Substitutions in a minibinder against a VOC domain-containing protein

The starting design is a helical minibinder of 63 residues, modelled against the strands and loops of its target, a VOC domain-containing protein. All structures and effects on binding described here are computed, not measured.

Target sequence: MTTIKIANAQFWVHDQDEALAFYTDKLGWEVRADVTMEAWSFRWLCVGPPGGDGPALVLMPVPRQPMLDETASAQLSDLVAKGAGGTLFLETDDCKAAYDELSARGVEFNDPPTAQPYGIDTSFRDPSGNNIRLTQVMEFDPDRG

Starting design: MTREELLAKLREKFKQQYIAEAGATDAEGEAFMRSMSGRQIFYALFMLLNNDDLEDMLRLAEQ

Here is the predicted structure of the unmutated complex.
Amino acid sequence: MTTIKIANAQFWVHDQDEALAFYTDKLGWEVRADVTMEAWSFRWLCVGPPGGDGPALVLMPVPRQPMLDETASAQLSDLVAKGAGGTLFLETDDCKAAYDELSARGVEFNDPPTAQPYGIDTSFRDPSGNNIRLTQVMEFDPDRG
Amino acid sequence: MTREELLAKLREKFKQQYIAEAGATDAEGEAFMRSMSGRQIFYALFMLLNNDDLEDMLRLAEQ
């Protein structure tokens, strides 16, 4: 039997140090890899929730030359800032508790935990503008919310 | 130079730079290149570039 697992997901970030501080200091995540190749001006930076289980999130800088020219790089950077970069969907067993804990650490949520047919969720953005949706999945109830 | 030849040369330059920066042995450098992280980093840096860009990267690395 062959298994397939997601090893990494990836966000474009504007500043790797700023992103690292957000995911570790505010979200309480751990560093899964942080390797700098100075000769190549490159830092491979991966974070993930504590416990080491599941995919890592690669915090990749917005590409520049030679991958993208200056115009394309600036356009991608702006689109990420505007919320077009990506969305990470997280699950929790208690959205209200997570909201309270993360708010206390300085996460600025777009809205409070809100009832939906699929459960209770809320959302926020990382410093680069990437979207993060946090959901407490519950038994489906079309009359919820 | 073919793409395969360019990537082989860049792989060697990348490994030697890792060895120098990490204070590693040749055997440790090769182990890094074969590790998941080493492969992912090499891919992120080089595998998406066209041959002209790879030639530019190799030229800079040989200075």

Binder helix 1 lies along target residues M37 to W40. Helix 3 covers target V35, W40, F42 and W44, the following loop meets target P66 and M67, and helix 4 reaches target P66 and W40. Each candidate is built on the template, meaning the best design so far, which is initially the starting design.

1. The first candidate changes K to W at position 13 and E to I at position 21, both in helix 1. K13 grazes target W40, while E21 rests on target M37 and E38 and hydrogen-bonds to the backbone of E38 and A39. Should this pair be adopted, the target is predicted to be held far more weakly. The candidate cannot be placed reliably on the target, so no contacts explain the loss.

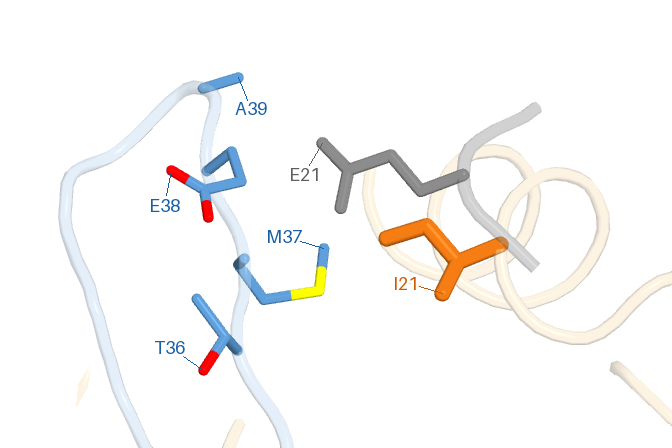
E to I at position 21, with the old side chain gray, the new one orange, and target T36, M37, E38 and A39 blue. Throughout, dashed lines are the polar contacts of just the one model drawn; the description keeps to bonds found in a majority of the models.

2. E to F at position 21, made alone, replaces the same glutamate and its bonds to the target backbone. The substitution greatly improves predicted binding, and this candidate becomes the template. F21 lies on target V35 and T36, while binder Q17 takes over the hydrogen bonds to target E38 and A39. The ring probably shields strand surface from water, outweighing contacts lost by binder A44 and L48.

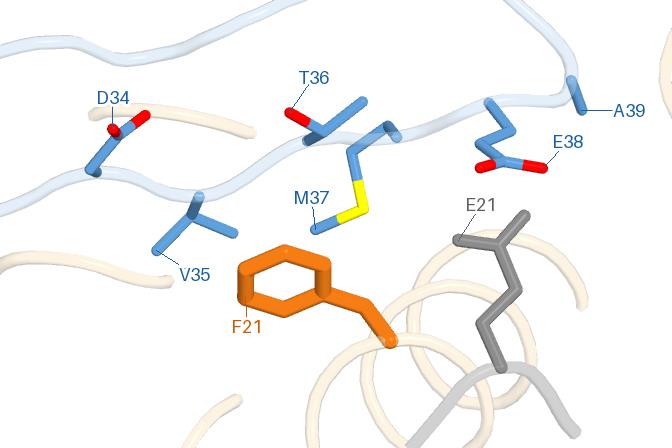
E to F at position 21, beside target residues D34 to A39.

3. In helix 3, A to E at position 44 accompanies L to F at position 45. A44 touches target W44, and L45 sits among target M37, W40 and F42. Due to these substitutions, the modelled interaction is severely undermined. E44 meets target M60 instead, F45 loses target M37, and binder I41 leaves target V35. Either charge or bulk could disturb this nonpolar patch.

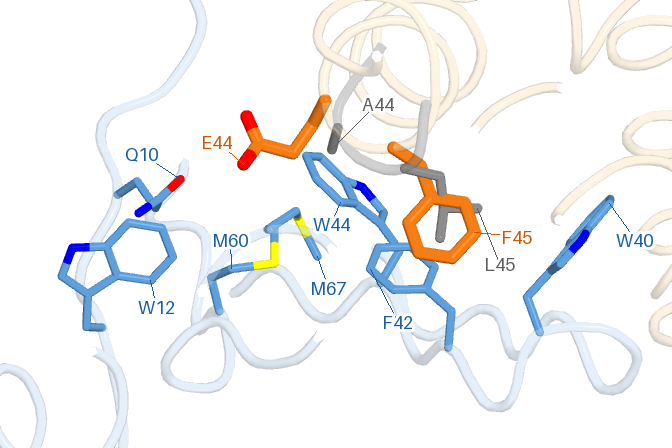
L to F at position 45 and A to E at position 44, with target residues including W40, F42, W44 and M60.

4. K to A at position 13 is paired with S to D at position 37, in helix 3. K13 leans on target W40, and S37 has no lasting contact. With both substitutions, computed binding comes out stronger than for the template, and both are carried forward. A13 still touches target W40, while D37 gains a hydrogen bond to target W44 and binder I41 reaches target M37. A carboxylate suits the NH of a tryptophan ring, though this candidate alone cannot assign the credit.

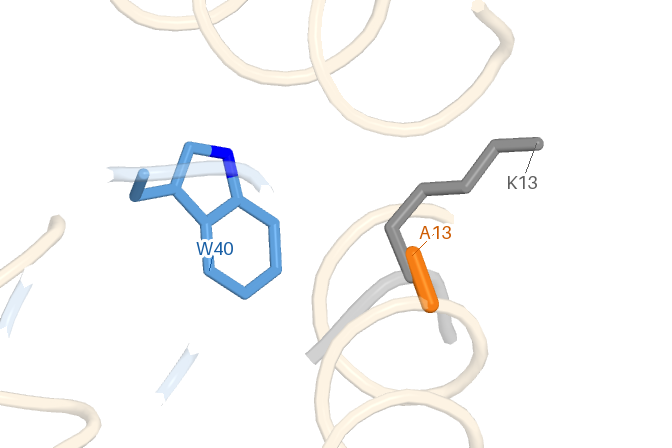
K to A at position 13, beside target W40.

5. F to V at position 14 shrinks a helix 1 side chain that rests on target M37 and W40. Under this variant, interaction with the target is expected to be favoured, and V14 joins the template. Valine keeps both partners, and binder Q17 gains contact with target M37. The smaller residue may let the helix settle more comfortably, although the contacts change too little to establish that.

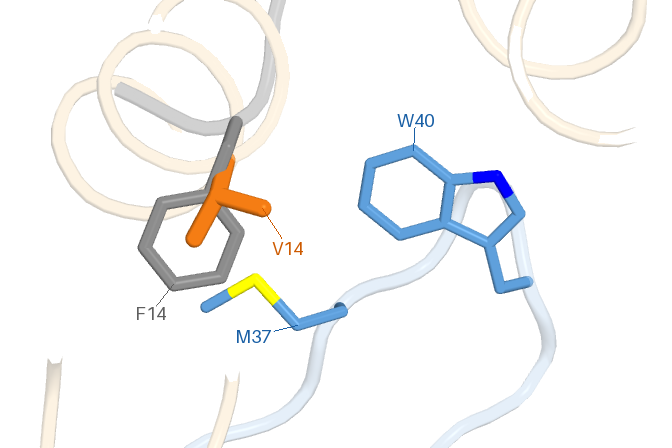
F to V at position 14, beside target M37 and W40.

6. L to F at position 45 now comes alone, replacing a leucine set against target W40 and F42. The variant is predicted to be strongly affinity-lowering. F45 keeps target F42 but trades W40 for M67, and binder I41 again leaves target V35. The ring seems to fit poorly enough to disturb its neighbour, so hydrophobic character alone is insufficient here.

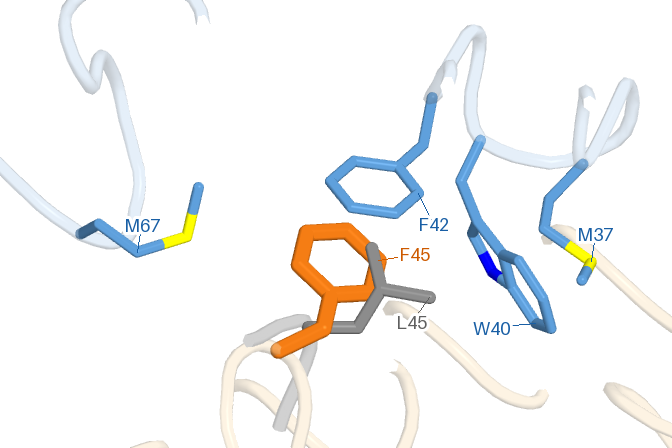
L to F at position 45, among target M37, W40, F42 and M67.

7. F to L at position 46 removes a helix 3 ring that lies against target W40. Should it be adopted, the target is expected to be held much more weakly. L46 has no stable target contact, and in helix 4, binder D53 and M57 lose target P66 and W40 respectively. New contacts from binder L10, L48 and L49 do not compensate. Leucine probably lacks the reach and flat face needed to meet the tryptophan.

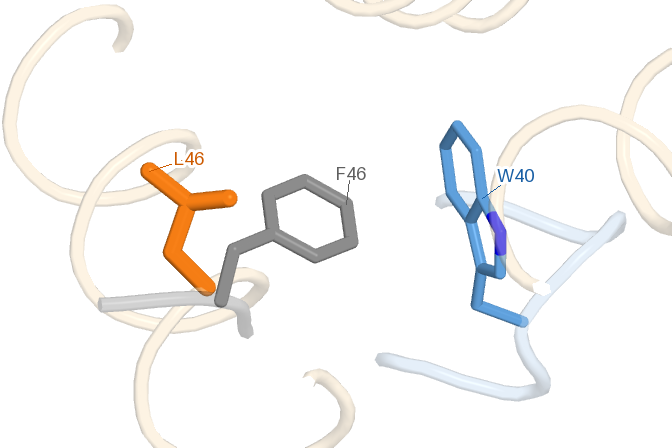
F to L at position 46, beside target W40.

8. F to Y at position 46 adds a hydroxyl to that same ring next to target W40. With tyrosine, modelled binding comes out weaker than for the template. Y46 also fails to stay on target W40, although binder L10 now touches it. An aromatic ring is therefore not enough, perhaps because the hydroxyl is hard to accommodate and shifts the side chain.

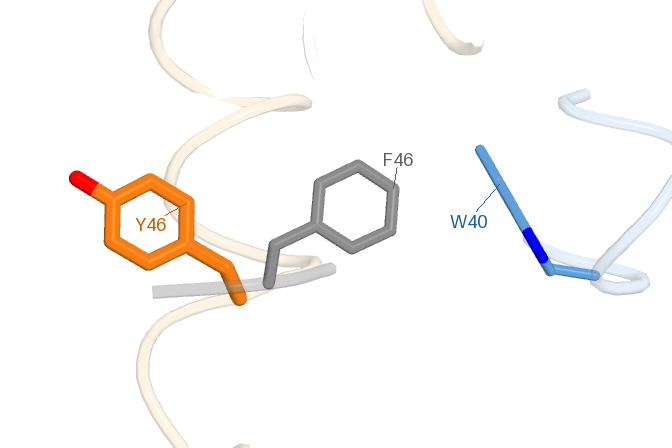
F to Y at position 46, beside target W40.

9. This candidate combines D to L at position 37 with L to S at position 49, in the loop after helix 3. D37 touches and hydrogen-bonds to target W44, and L49 rests on target P66. Under this variant, the interaction is predicted to be disfavoured. L37 only brushes target A33, V35 and W44, S49 has no lasting contact, and binder L48 loses target M67. Both the missing hydrogen bond and the looser loop may contribute.

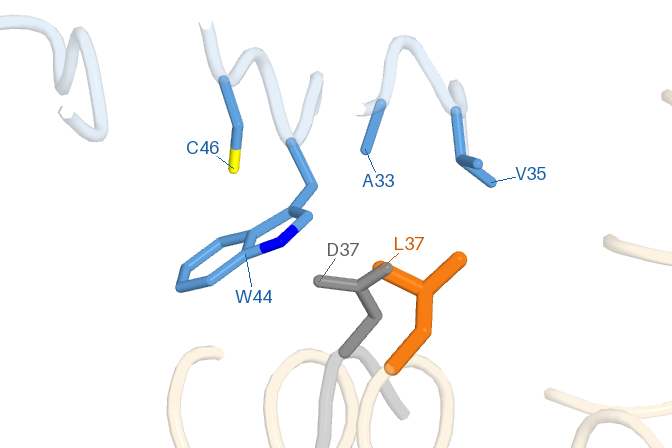
D to L at position 37, near target A33, V35, W44 and C46.

10. D to N at position 53 neutralises a helix 4 residue that touches target P66. The variant is computed to be affinity-preserving, and the template stays. N53 keeps the contact, which suggests that the charge matters little against the nonpolar proline ring.

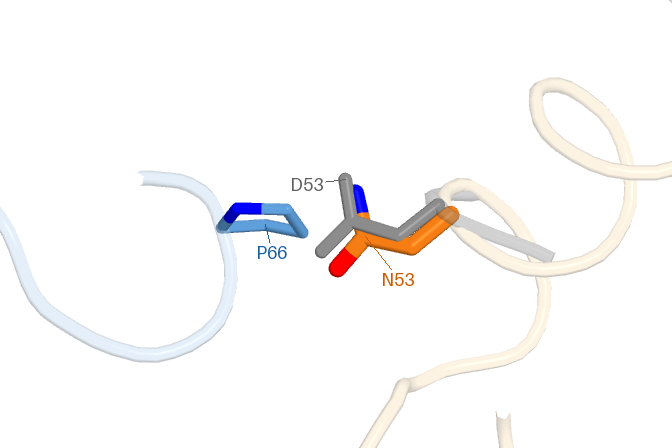
D to N at position 53, beside target P66.

11. L to K at position 60 puts a charge where helix 4 meets target W40. Should it be adopted, the target is predicted to be held about equally tightly, so L60 stays. K60 still lies against target W40, plausibly using its hydrocarbon stem while its amine remains in water.

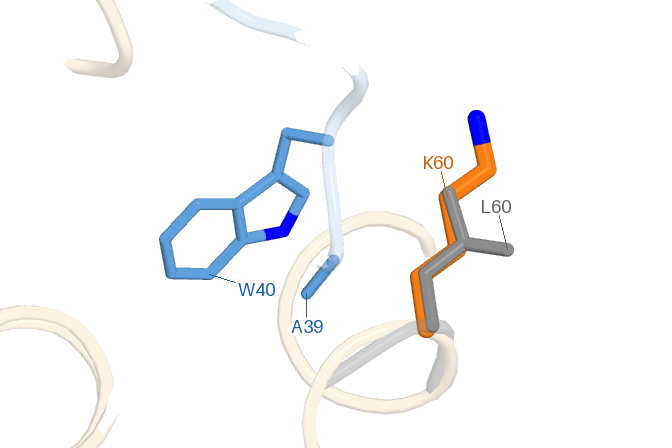
L to K at position 60, near target A39 and W40.

12. L to R at position 60 replaces the same leucine on target W40. The substitution has essentially no effect on computed binding and is not kept. Arginine preserves the contact as lysine does, consistent with a partly exposed position that accepts several long side chains.

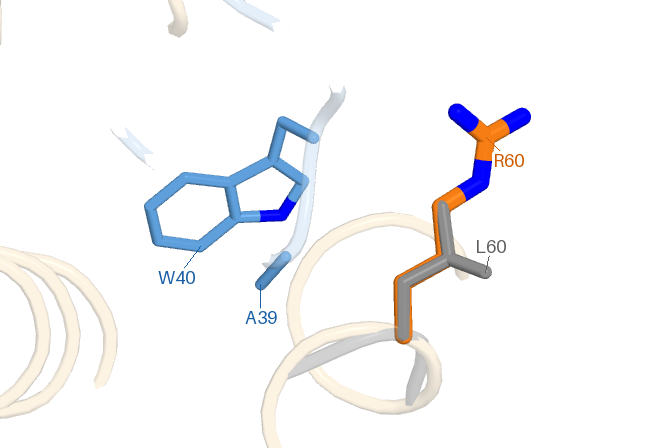
L to R at position 60, near target A39 and W40.

13. A to K at position 13 restores the original lysine where alanine touches target W40. The modelled interaction is essentially undisturbed by the change, and A13 stays. K13 touches the same tryptophan. Since the two residues are interchangeable in this template, the gain in candidate 4 probably comes from D37.

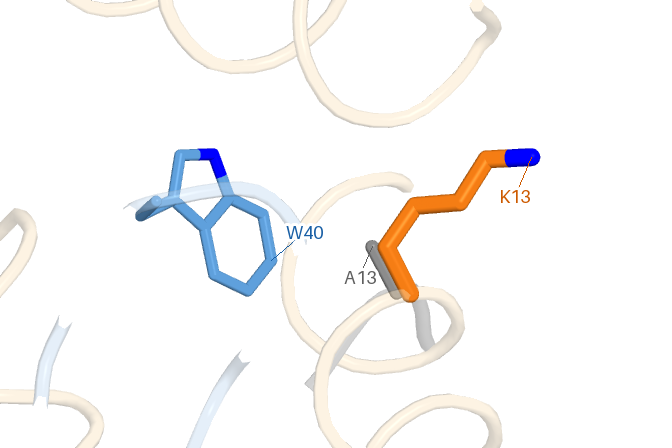
A to K at position 13, beside target W40.

14. A to S at position 13 comes with L to R at position 45. Both old residues touch target W40, and L45 also meets target F42. With this pair, predicted binding comes out weaker than for the template. S13 keeps its contact, but R45 retains only target F42, and binder I41 loses target V35 and M37. A charge among nonpolar residues is the likelier cause, though it is not isolated here.

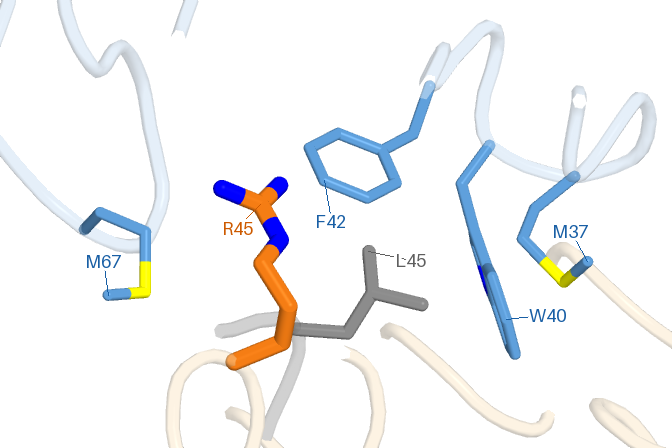
L to R at position 45, among target M37, W40, F42 and M67.

15. In helix 1, V to F at position 14 is paired with F to L at position 21. V14 contacts target M37 and W40, and F21 covers target V35 and T36. Under this variant, the interaction is expected to be strongly disfavoured. F14 keeps both partners, but L21 only skims the strand, and binder Y18 and F32 lose target V35. Undoing candidate 5 probably costs something, and removing the ring at 21 may also loosen the aromatic cluster around that valine.

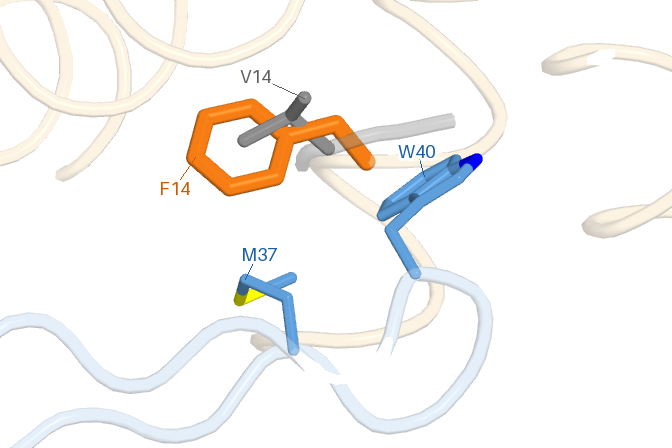
V to F at position 14, beside target M37 and W40.

16. L to A at position 45 and L to S at position 60 shorten two leucines that touch target W40, the first also touching target F42. The variant is predicted to be sharply affinity-lowering. A45 no longer holds a target contact, and S60 scarcely reaches the tryptophan. Both probably leave aromatic surface uncovered, in shares that cannot be separated.

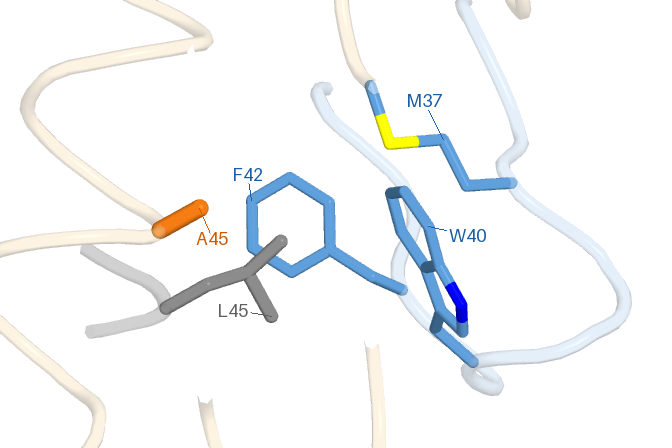
L to A at position 45, near target M37, W40 and F42.

17. Q to V at position 17 accompanies L to V at position 45. Q17, in helix 1, lies on target M37, A39 and W40 and bonds to the backbone of E38 and A39, while L45 spans target W40 and F42. Should both be adopted, the target is expected to be held far more weakly. V17 keeps target M37 and W40, but its side chain cannot hydrogen-bond, and V45 reaches only target F42. Either loss could account for the decline.

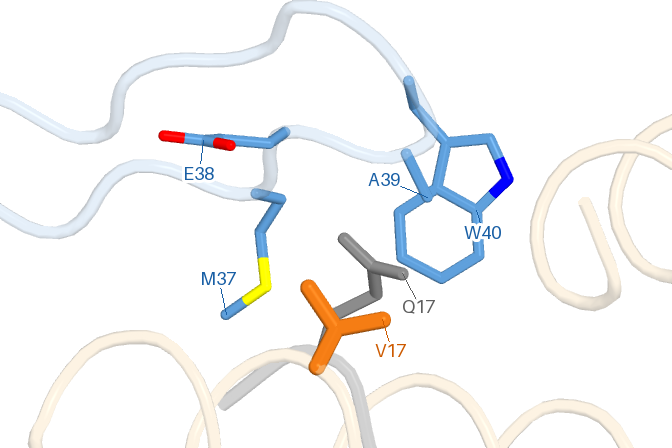
Q to V at position 17, beside target M37, E38, A39 and W40.

18. Q to E at position 40 alters a helix 3 residue that hydrogen-bonds to target N8 and rests on target W44. The substitution has little or no effect on predicted binding, and Q40 stays. E40 keeps the tryptophan contact but loses the hydrogen bond, suggesting that this bond adds little.

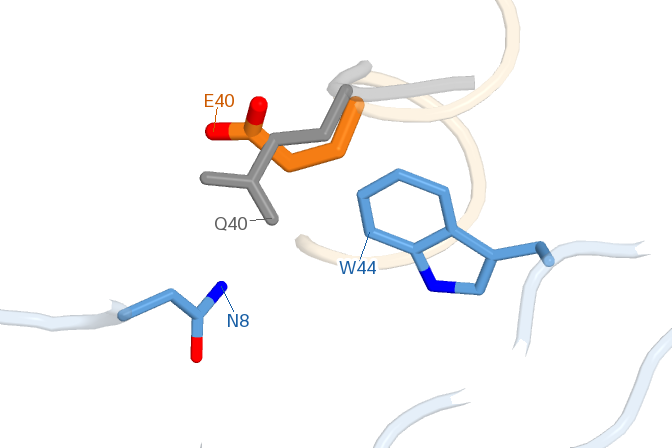
Q to E at position 40, beside target N8 and W44.

The best design overall is candidate 5, predicted to bind far better than the start and with a confidently modelled interface. It differs from the start by carrying A13, V14, F21 and D37.

Final design: MTREELLAKLREAVKQQYIAFAGATDAEGEAFMRSMDGRQIFYALFMLLNNDDLEDMLRLAEQ

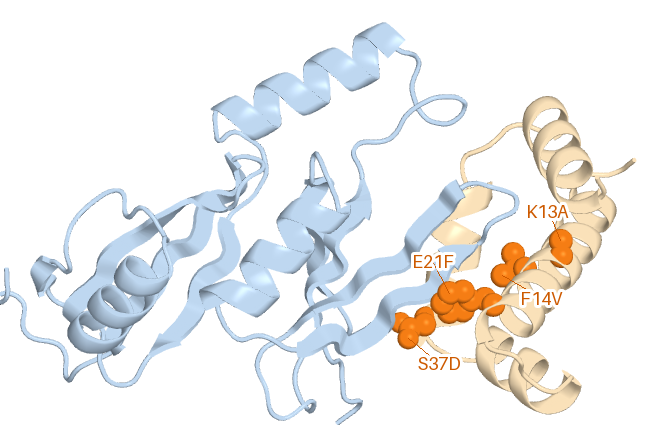
The final complex, with the target pale blue, the binder pale orange, and side chains that differ from the start as orange spheres.

The predictions favour a binder that surrounds target W40 and covers nearby V35, M37 and F42 with nonpolar side chains of well-matched size. On the binder, that means valine over phenylalanine at 14, phenylalanine at 21 and 46, and leucine at 45, with I41 staying against target V35. The favoured polar contacts are binder Q17 to the target loop backbone and binder D37 to target W44, although the evidence for both comes from paired substitutions.

Binder positions 13, 40, 53 and 60 are more forgiving, each accepting a change of charge with little predicted effect. The changes to avoid are leucine or tyrosine at 46 and phenylalanine at 45. Judging from paired substitutions, the predictions also disfavour a shorter or charged residue at 45 and an aliphatic one at 21.